# A Nanobody on the Helical Face of a BON Domain: A Study in Side-Chain Fit

The target is a BON domain-containing protein from Streptomyces, possibly one domain of a longer chain. The binder is a nanobody, a single antibody domain that reads its target mostly through three loops, CDR1 to CDR3.

Target sequence: MPAPNSAPRIVSRADLLKVFLRTDEELATEIRRTVVERLFPLSHEAVKVTVTEGIATLTGQVRDSHLLGMAERLTHSVEGIVQVHCQLETPTSP

Starting binder sequence: DVQLVESGGGLVQPGGSLRLSCAASGDISSGYTLGWYRQAPGKQRELVATIFSDGKAEYADSVKGRFTISRDNAKNTVYLQMNSLRPEDTAVYYCNALRISRNRPALDYWGQGTLVTVSS

Predicted structure:
């Protein structure tokens, strides 16, 4: 998808709707890349993100329990997300 | 097109203070989550502080109580006030502006960084 501030090709109203009506999986992929990978760079592969009708669910295991609230907050800041189920777990040890 | 330019880094003694600035070339006041990240040599980039579009700020535990993120919408600038600096705060500090939405392409802008060195 071209950057929104690039010089765009001629864009119809339908083209604009296609760009803005991204699938749940496309949105989940961006949340993985821009939220999960930046907060949990060493454990991001253990995190699953799903989006269904504006409800984002984060599951899996991460090392940094102090970032769980931040992950939930960043995900909730995504336009179109109306609810976040943060079900991330952290190991209590070693 | 938004460009972010950090400034204010430098050499400072432990216990000292620095104020980092991040000037944006475009309007970052609407819907953007703004943040400061840092990367020390040999380490992964890590989140330092975030200020959300509603004005709430959050901090990494390692800097909580010592660092303050703020924004000045009139100057289109985000700041990081760093007090009680420690050698482990030595890193390149990066400014980030992030907006993810279903109805438009994701916007994720990074500055080129400013070096902070804390050493006696």
């Amino acid at each position: 998808m071209p950057a929104p501030n690039s010089a765009p090709r001629i864009v119809s109203r339908a083209d604009l709707l296609k760009v803005f009506l991204r699938t749940d999986e496309e949105l989940a992929t961006e949340i993985r890349r821009t939220v999960v990978e930046r907060l949990f760079p060493l454990s991001h592969e253990a995190v699953k993100v799903t989006v269904t009708e504006g409800i984002a669910t984060l599951t899996g295991q991460v090392r940094d329990s102090h970032l769980l609230g931040m992950a939930e907050r960043l995900t909730h800041s995504v336009e179109g997300i109306v609810q976040v189920h943060c079900q991330l777990e952290t190991p209590t040890s070693p | 097109d938004v460009q972010l330019v950090e400034s204010g880094g430098g050499l400072v003694q432990p216990g000292g203070s620095l104020r980092l600035s991040c000037a944006a070339s475009g309007d970052i006041s609407s819907g953007y989550t703004l943040g400061w990240y840092r990367q020390a040599p040999g380490k992964q980039r890590e989140l330092v502080a975030t200020i959300f579009s509603d004005g709430k700020a959050e901090y990494a535990d390692s800097v909580k109580g010592r660092f303050t993120i703020s924004r000045d919408n009139a100057k289109n600038t985000v700041y990081l006030q760093m007090n009680s600096l420690r050698p482990e705060d030595t890193a390149v500090y990066y400014c980030n502006a992030l907006r993810i939405s279903r109805n438009r392409p994701a916007l994720d802008y990074w500055g080129q960084g400013t070096l902070v060195t804390v050493s006696s």

Residues are numbered sequentially along each chain as shown. Every structure here, and every statement about binding, is computed; nothing has been measured.

## The site

The nanobody sits on a largely helical face of the target. Target Leu74, Met70, Leu27, Ile31 and Thr34 offer greasy or mixed surface, with Arg38 and Arg73 as positive charges and Asp24 and Glu30 as negative ones. Loops at the edge add Arg22, Val78 and Glu79.

In the starting design, binder Phe52 in CDR2 lies against target Arg73 and Leu74, while Asp54 forms a salt bridge with Arg73. In CDR3, Ile100 meets Val78, Arg102 pairs with Asp24, and Asp108 pairs with Arg38. The framework helps: Leu47 rests on target Leu39 and Met70.

## CDR2 and the root of CDR3

For the candidate with Tyr59Gly in CDR2 and Asp108Glu in CDR3, the predicted strength of binding shrinks greatly. Tyr59 only grazes target Met70, whereas Asp108 holds a salt bridge with target Arg38. The model finds no reliable placement for the variant, so its new contacts cannot be read. Glutamate keeps the charge but is longer, which may disturb the pairing. The starting design remains the working design.

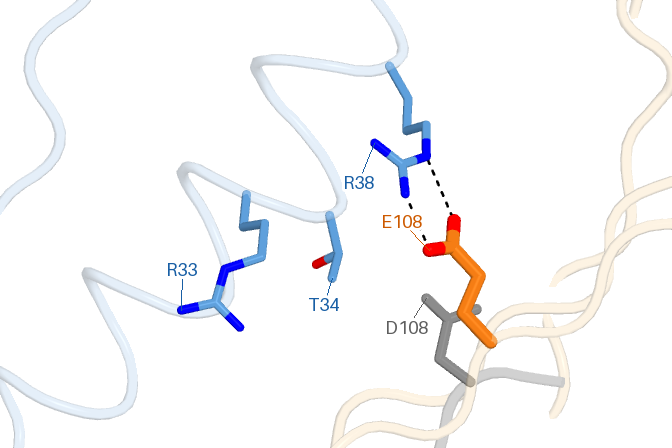
Asp108Glu (old side chain gray, new one orange) beside target Arg33, Thr34 and Arg38 (blue). Throughout, dashed lines are the polar contacts of just the one model drawn; the discussion ignores those that don't recur across predictions.

If the binder takes on Phe52Gln, Asn103Arg, Pro105Ala and Ala106Arg, its predicted engagement with the target will likely be severely impaired. Phe52 covers target Arg73 and Leu74; Asn103 shares a backbone hydrogen bond with Phe20; Pro105 and Ala106 lie lightly near Arg22. No dependable pose emerges. Polar glutamine is probably a poor replacement for phenylalanine against Leu74, though the other swaps may matter as much. The working design is unchanged.

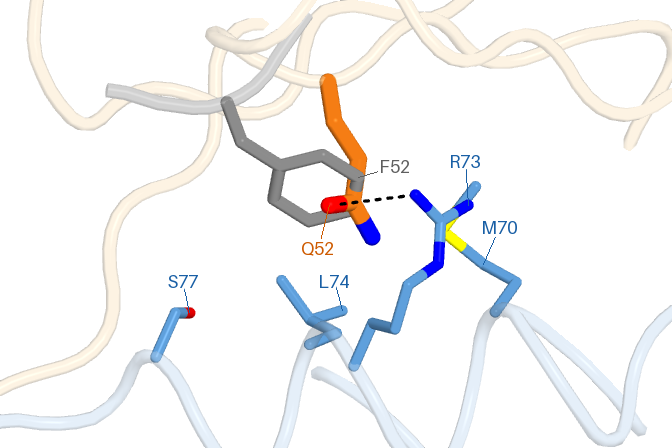
Phe52Gln near target Met70, Arg73, Leu74 and Ser77.

With Asp54Lys, Pro105Arg and Tyr109Phe, the binder appears, by prediction, to bind the target about as tightly. Lys54 loses the salt bridge to target Arg73, Arg105 still only brushes Arg22, and residue 109 has no lasting contact before or after. Elsewhere, binder Tyr37 gains a hydrogen bond to target Arg38 and Lys56 settles against Arg73. These gains may offset the lost charge pair. With no clear advantage, the swaps are not carried forward.

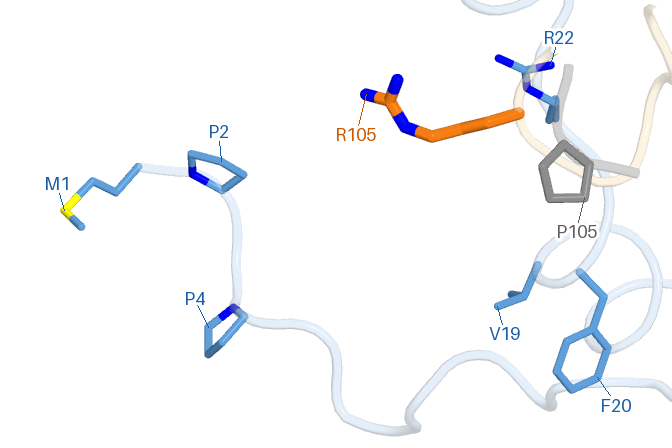
Pro105Arg near target Met1, Pro2, Pro4, Val19, Phe20 and Arg22.

## The CDR3 tip

Tyr59Asp, Leu98Phe and Arg102Ser may render the binder, relative to the working design, about equally potent in predicted binding. Asp59 drops the light touch on target Met70. Phe98 moves from Thr34 to Arg38 and Leu74. Ser102 gives up the arginine's salt bridge with Asp24 and its cover over Leu27, keeping only slight contact with the nearby loop. Binder Ser101 gains a hydrogen bond to Glu79, which, with the broader aromatic contact of Phe98, may compensate. The working design stays in place.

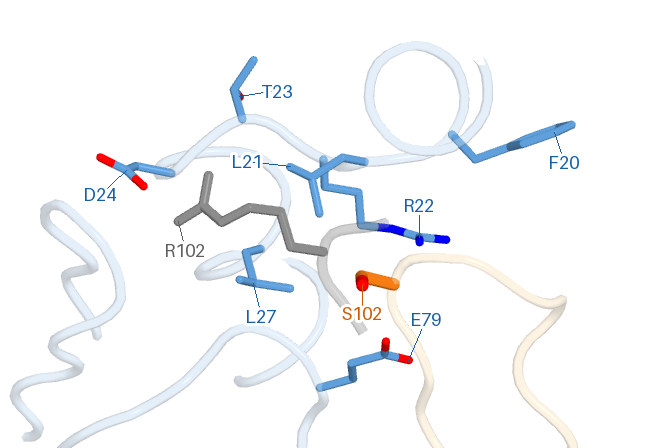
Arg102Ser near target Phe20, Leu21, Arg22, Thr23, Asp24, Leu27 and Glu79.

For the candidate with Phe52Met, Ile100His, Arg102Phe and Asp108Glu, the predicted strength of binding shrinks. The original residues cover target Leu74, Val78 and Leu27 and pair with Asp24 and Arg38; the variant has no trustworthy pose to show what replaces them. Histidine is more polar than isoleucine, so it may suit the greasy surface of Val78 less well, but no single swap can be blamed. The working design is retained.

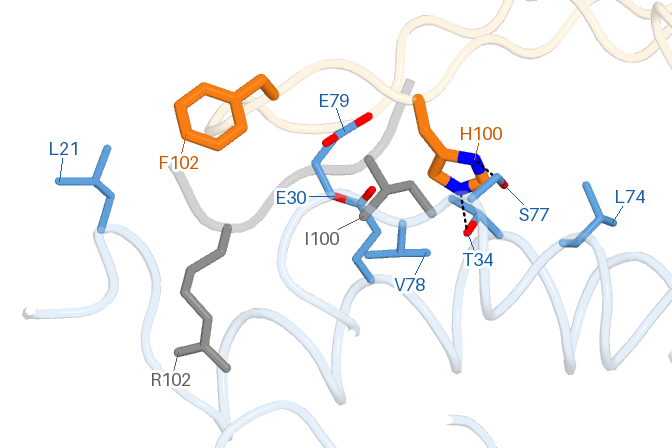
Ile100His and Arg102Phe near target Leu21, Glu30, Thr34, Leu74, Ser77, Val78 and Glu79.

If the binder takes on Phe52Leu, Leu98Thr and Arg104Tyr, its predicted engagement with the target will likely be enhanced. Leu52 still covers target Arg73 and Leu74. Thr98 keeps its place against Thr34 and adds a hydrogen bond to Arg38, something leucine's side chain cannot do. Tyr104 extends its light contact to Glu79. Binder Thr33 also gains a hydrogen bond to Ser77. The added polar contacts may help, though the swaps' shares cannot be separated. All three enter the working design.

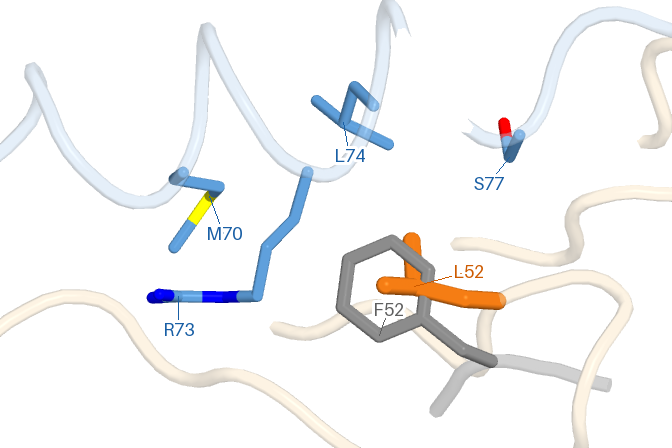
Phe52Leu near target Met70, Arg73, Leu74 and Ser77.

With Ile100Leu and Asn103Met, the binder appears, by prediction, to bind the target much more tightly. Leu100 keeps its neighbors Glu30, Thr34 and Val78, along with its backbone hydrogen bond to Glu79, and adds Ile31. Met103 replaces a loose polar contact with firmer cover of target Leu21. Binder Arg102 shifts too, trading a hydrogen bond to the backbone of Arg22 for contact with Glu53, Gly54 and Gly80. Closer greasy contact is a likely contributor. Both swaps join the working design.

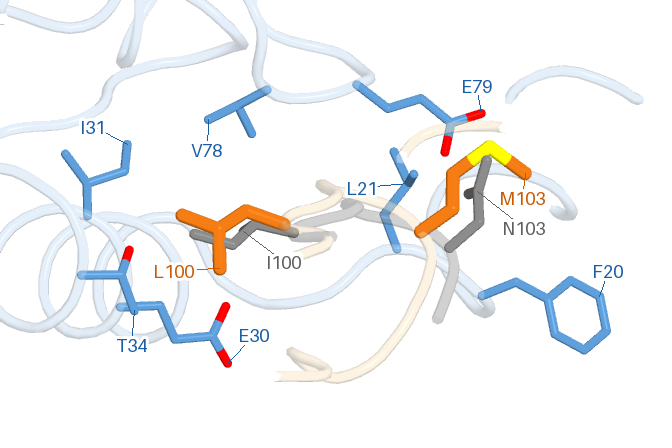
Ile100Leu and Asn103Met near target Phe20, Leu21, Glu30, Ile31, Thr34, Val78 and Glu79.

## The greasy patch and its rim

Leu52Tyr, Pro105Leu and Ala106Gly may render the binder, relative to the working design, far less potent in predicted binding. Leu52 lies over target Arg73 and Leu74, Pro105 skims Arg22, and Ala106 touches Glu30. The variant gives no dependable pose. Tyrosine brings a polar hydroxyl to a spot that leucine fills with hydrocarbon, a possible cause, while glycine removes the small side chain facing Glu30. The working design holds.

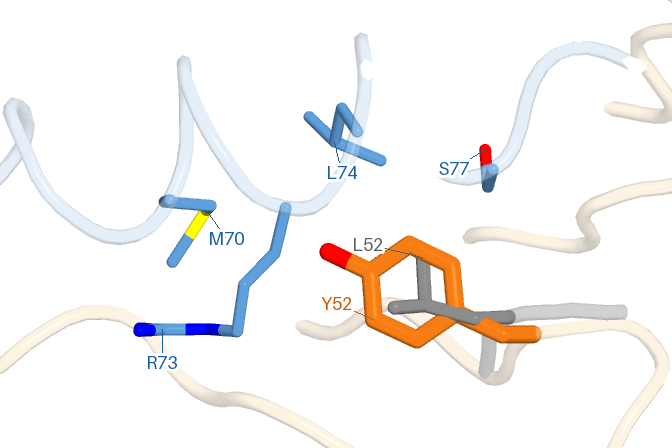
Leu52Tyr, laid onto the earlier design's pose, near target Met70, Arg73, Leu74 and Ser77.

For the candidate with Leu52Ile and Pro105Lys, the predicted strength of binding shrinks greatly. Ile52 still meets target Arg73 and Leu74, and Lys105 only skims Arg22, as proline did. The visible loss is the hydrogen bond between binder Thr33 and target Ser77. That may contribute, but the contacts do not account for so large a drop. Neither swap is kept.

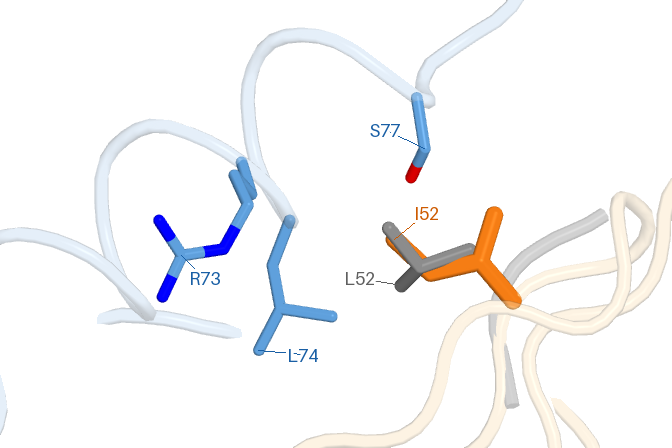
Leu52Ile near target Arg73, Leu74 and Ser77.

If the binder takes on Ser53Phe, Tyr104Arg and Ala106Pro, its predicted engagement with the target will likely be impaired. Yet Phe53 rests more firmly on target Ser77, Arg104 forms a salt bridge with Glu79, and Pro106 reaches both Arg22 and Glu30. Binder Asp108 even gains a salt bridge with Arg33. Against this, Thr98 loses Thr34 and Arg102 loses Gly54. The contact changes do not explain the result convincingly. The working design stays.

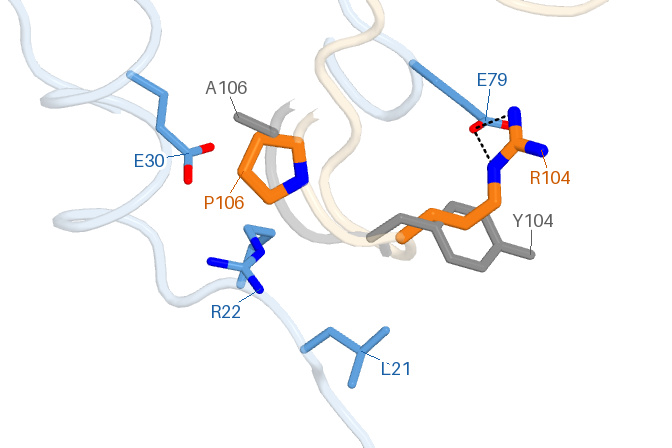
Tyr104Arg and Ala106Pro near target Leu21, Arg22, Glu30 and Glu79.

With Lys56Phe, Leu100Ile and Pro105Lys, the binder appears, by prediction, to bind the target far less tightly. Lys56 and Pro105 make only slight contact, with target Arg73 and Arg22 respectively, whereas Leu100 is buried among Glu30, Ile31, Thr34 and Val78. No reliable pose is found. Isoleucine is as greasy as leucine but differently branched, so its fit may be poorer; the companion swaps leave this open. The working design is unaltered.

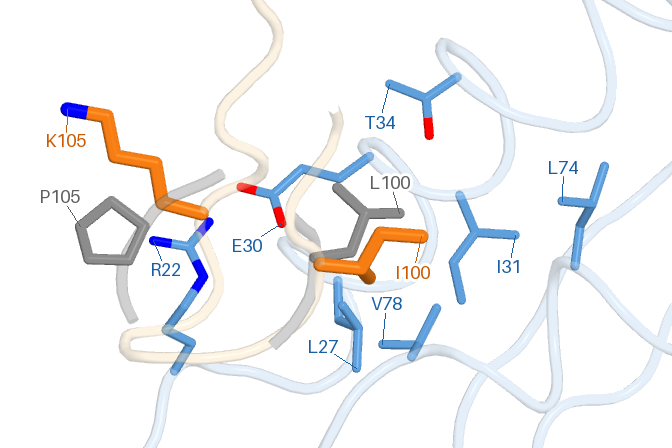
Leu100Ile and Pro105Lys, laid onto the earlier design's pose, near target Arg22, Leu27, Glu30, Ile31, Thr34, Leu74 and Val78.

## CDR1, CDR2 and the arginine at the tip

Thr33Val, Leu52Phe and Met103Gly may render the binder, relative to the working design, less potent in predicted binding. Val33 exchanges a hydrogen bond with target Ser77 for contact with Leu74. Phe52 keeps Arg73 and Leu74. Gly103, without a side chain, merely skims Phe20 and Leu21, and binder Arg102 loses Glu53, Gly54 and Gly80 while regaining a hydrogen bond to the backbone of Arg22. Lost side-chain contact at the tip may be part of the cost. The working design continues.

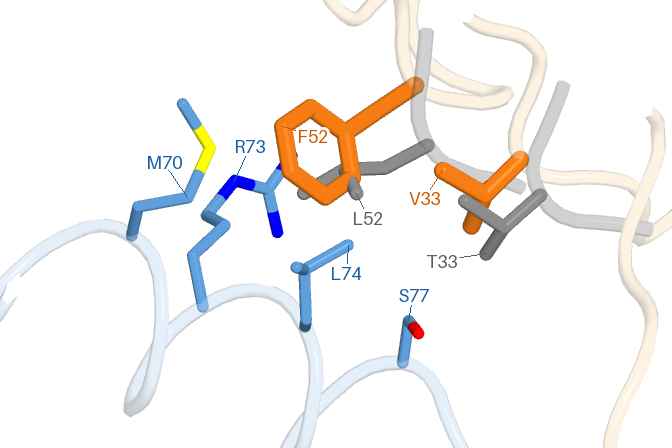
Leu52Phe and Thr33Val near target Met70, Arg73, Leu74 and Ser77.

For the candidate with Arg102Trp and Tyr104Leu, the predicted strength of binding shrinks greatly. Trp102 preserves the backbone hydrogen bonds with target Arg22 and Glu79 and still touches Gly80, but loses Leu27, Glu53 and Gly54. Leu104 no longer reaches Glu79. The narrower contact may hurt, yet Ser102 held level in an earlier combination, so losing arginine cannot be assumed to explain everything. The swaps are dropped.

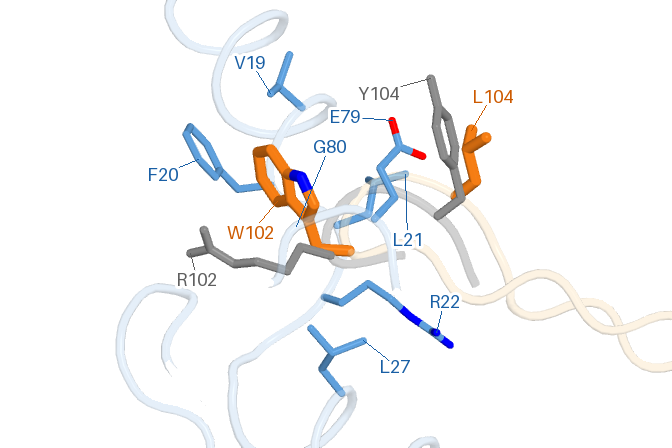
Arg102Trp and Tyr104Leu near target Val19, Phe20, Leu21, Arg22, Leu27, Glu79 and Gly80.

If the binder takes on Arg102Glu and Asp108Gln, its predicted engagement with the target will likely be severely impaired. Arg102 spans target Leu27, Glu53, Gly54 and Gly80, and Asp108 has its salt bridge with Arg38. The variant has no dependable pose. Glu102 would put negative charge near acidic residues, while neutral Gln108 cannot form a salt bridge; either could weaken the interface. The working design persists.

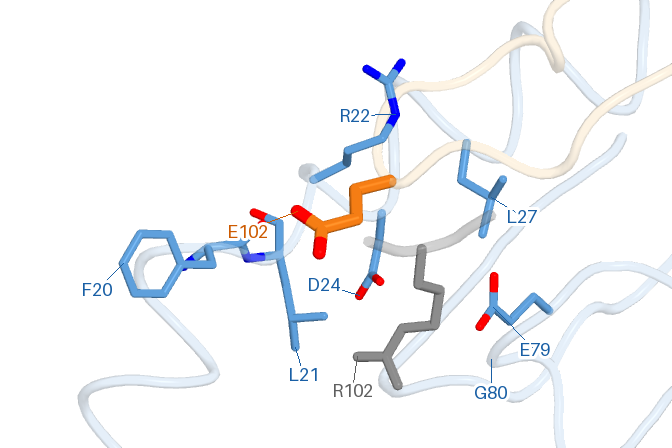
Arg102Glu, laid onto the earlier design's pose, near target Phe20, Leu21, Arg22, Asp24, Leu27, Glu79 and Gly80.

## Charge along CDR2 and CDR3

With Leu52Phe, Lys56Asp, Met103His and Tyr104Arg, the binder appears, by prediction, to bind the target more tightly. Phe52 covers target Arg73 and Leu74 and adds Ser77. Asp56 makes a salt bridge with Arg73, where lysine had brought like charge. His103 gives up Leu21 for a hydrogen bond to Glu79, and the backbone of Arg104 bonds to Arg22. Some contacts go, including binder Glu58's salt bridge with Arg73. Better charge matching may help, but the gain belongs to the set. All four swaps enter the working design.

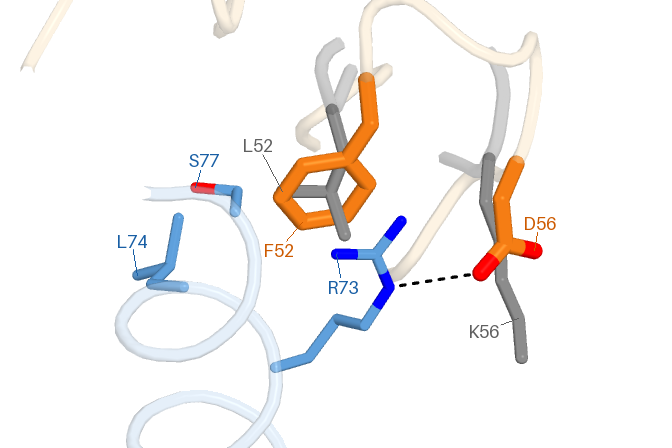
Leu52Phe and Lys56Asp near target Arg73, Leu74 and Ser77.

His103Asp and Asp108Glu may render the binder, relative to the working design, less potent in predicted binding. Asp103 loses the hydrogen bond to target Glu79 and finds no lasting partner; two acids would tend to repel there. Glu108 keeps the salt bridge with Arg38 and adds one with Arg33, while binder Arg104 gains one with Glu79. These apparent gains do not prevent the decline. The working design is left as it was.

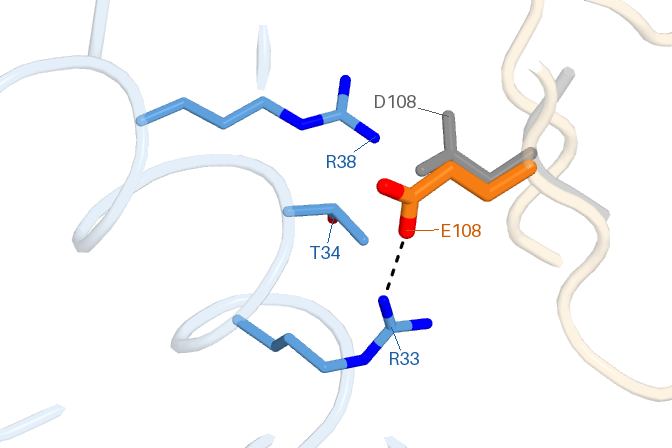
Asp108Glu near target Arg33, Thr34 and Arg38.

## The whole interface

The best design overall is therefore the one carrying Phe52, Asp56, Thr98, Leu100, His103 and Arg104. Its binding is predicted to be far stronger than that of the start. Phe52 and Arg104 are the original residues, restored after a detour, so the net swaps are Lys56Asp, Leu98Thr, Ile100Leu and Asn103His.

Final binder sequence: DVQLVESGGGLVQPGGSLRLSCAASGDISSGYTLGWYRQAPGKQRELVATIFSDGDAEYADSVKGRFTISRDNAKNTVYLQMNSLRPEDTAVYYCNATRLSRHRPALDYWGQGTLVTVSS

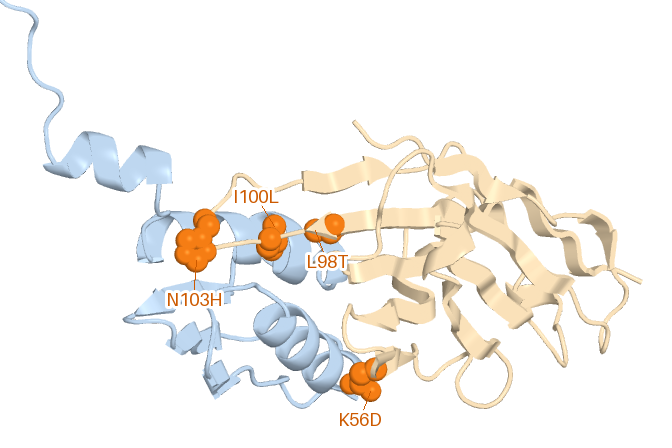
The whole final complex, with the target pale blue, the binder pale orange and the side chains that differ from the start shown as orange spheres.

## What this target wants from a binder

The predictions favor a greasy side chain at binder position 52, over target Arg73 and Leu74. Phenylalanine and leucine both appear in favored designs; glutamine, tyrosine, methionine and isoleucine appear only in weaker combinations. Context matters, since phenylalanine also features in one of those.

At position 100, leucine suits the pocket formed by Glu30, Ile31, Thr34 and Val78. Histidine and a return to isoleucine both accompany losses, though never alone. At 98, threonine can combine contact with Thr34 and a hydrogen bond to Arg38.

Charge should answer charge. Aspartate at 56 suits Arg73, and aspartate at 108 suits Arg38. Glutamate at 108 always accompanies a decline, even where its salt bridge survives, so matching charge alone is no guarantee. Position 54 is more forgiving: losing its acid was tolerated in one combination.

At the tip, arginine at 102 serves Asp24, Leu27 and the neighboring loops. Glutamate, tryptophan and phenylalanine there are best avoided, while serine held level in one mixture. Position 103 can use methionine on Leu21 or histidine with Glu79, but aspartate there looks risky. Proline at 105 and alanine at 106 remain the safer choices, because no replacement came with a predicted gain. Since most swaps were tried together, these are leanings to test one at a time, not settled rules.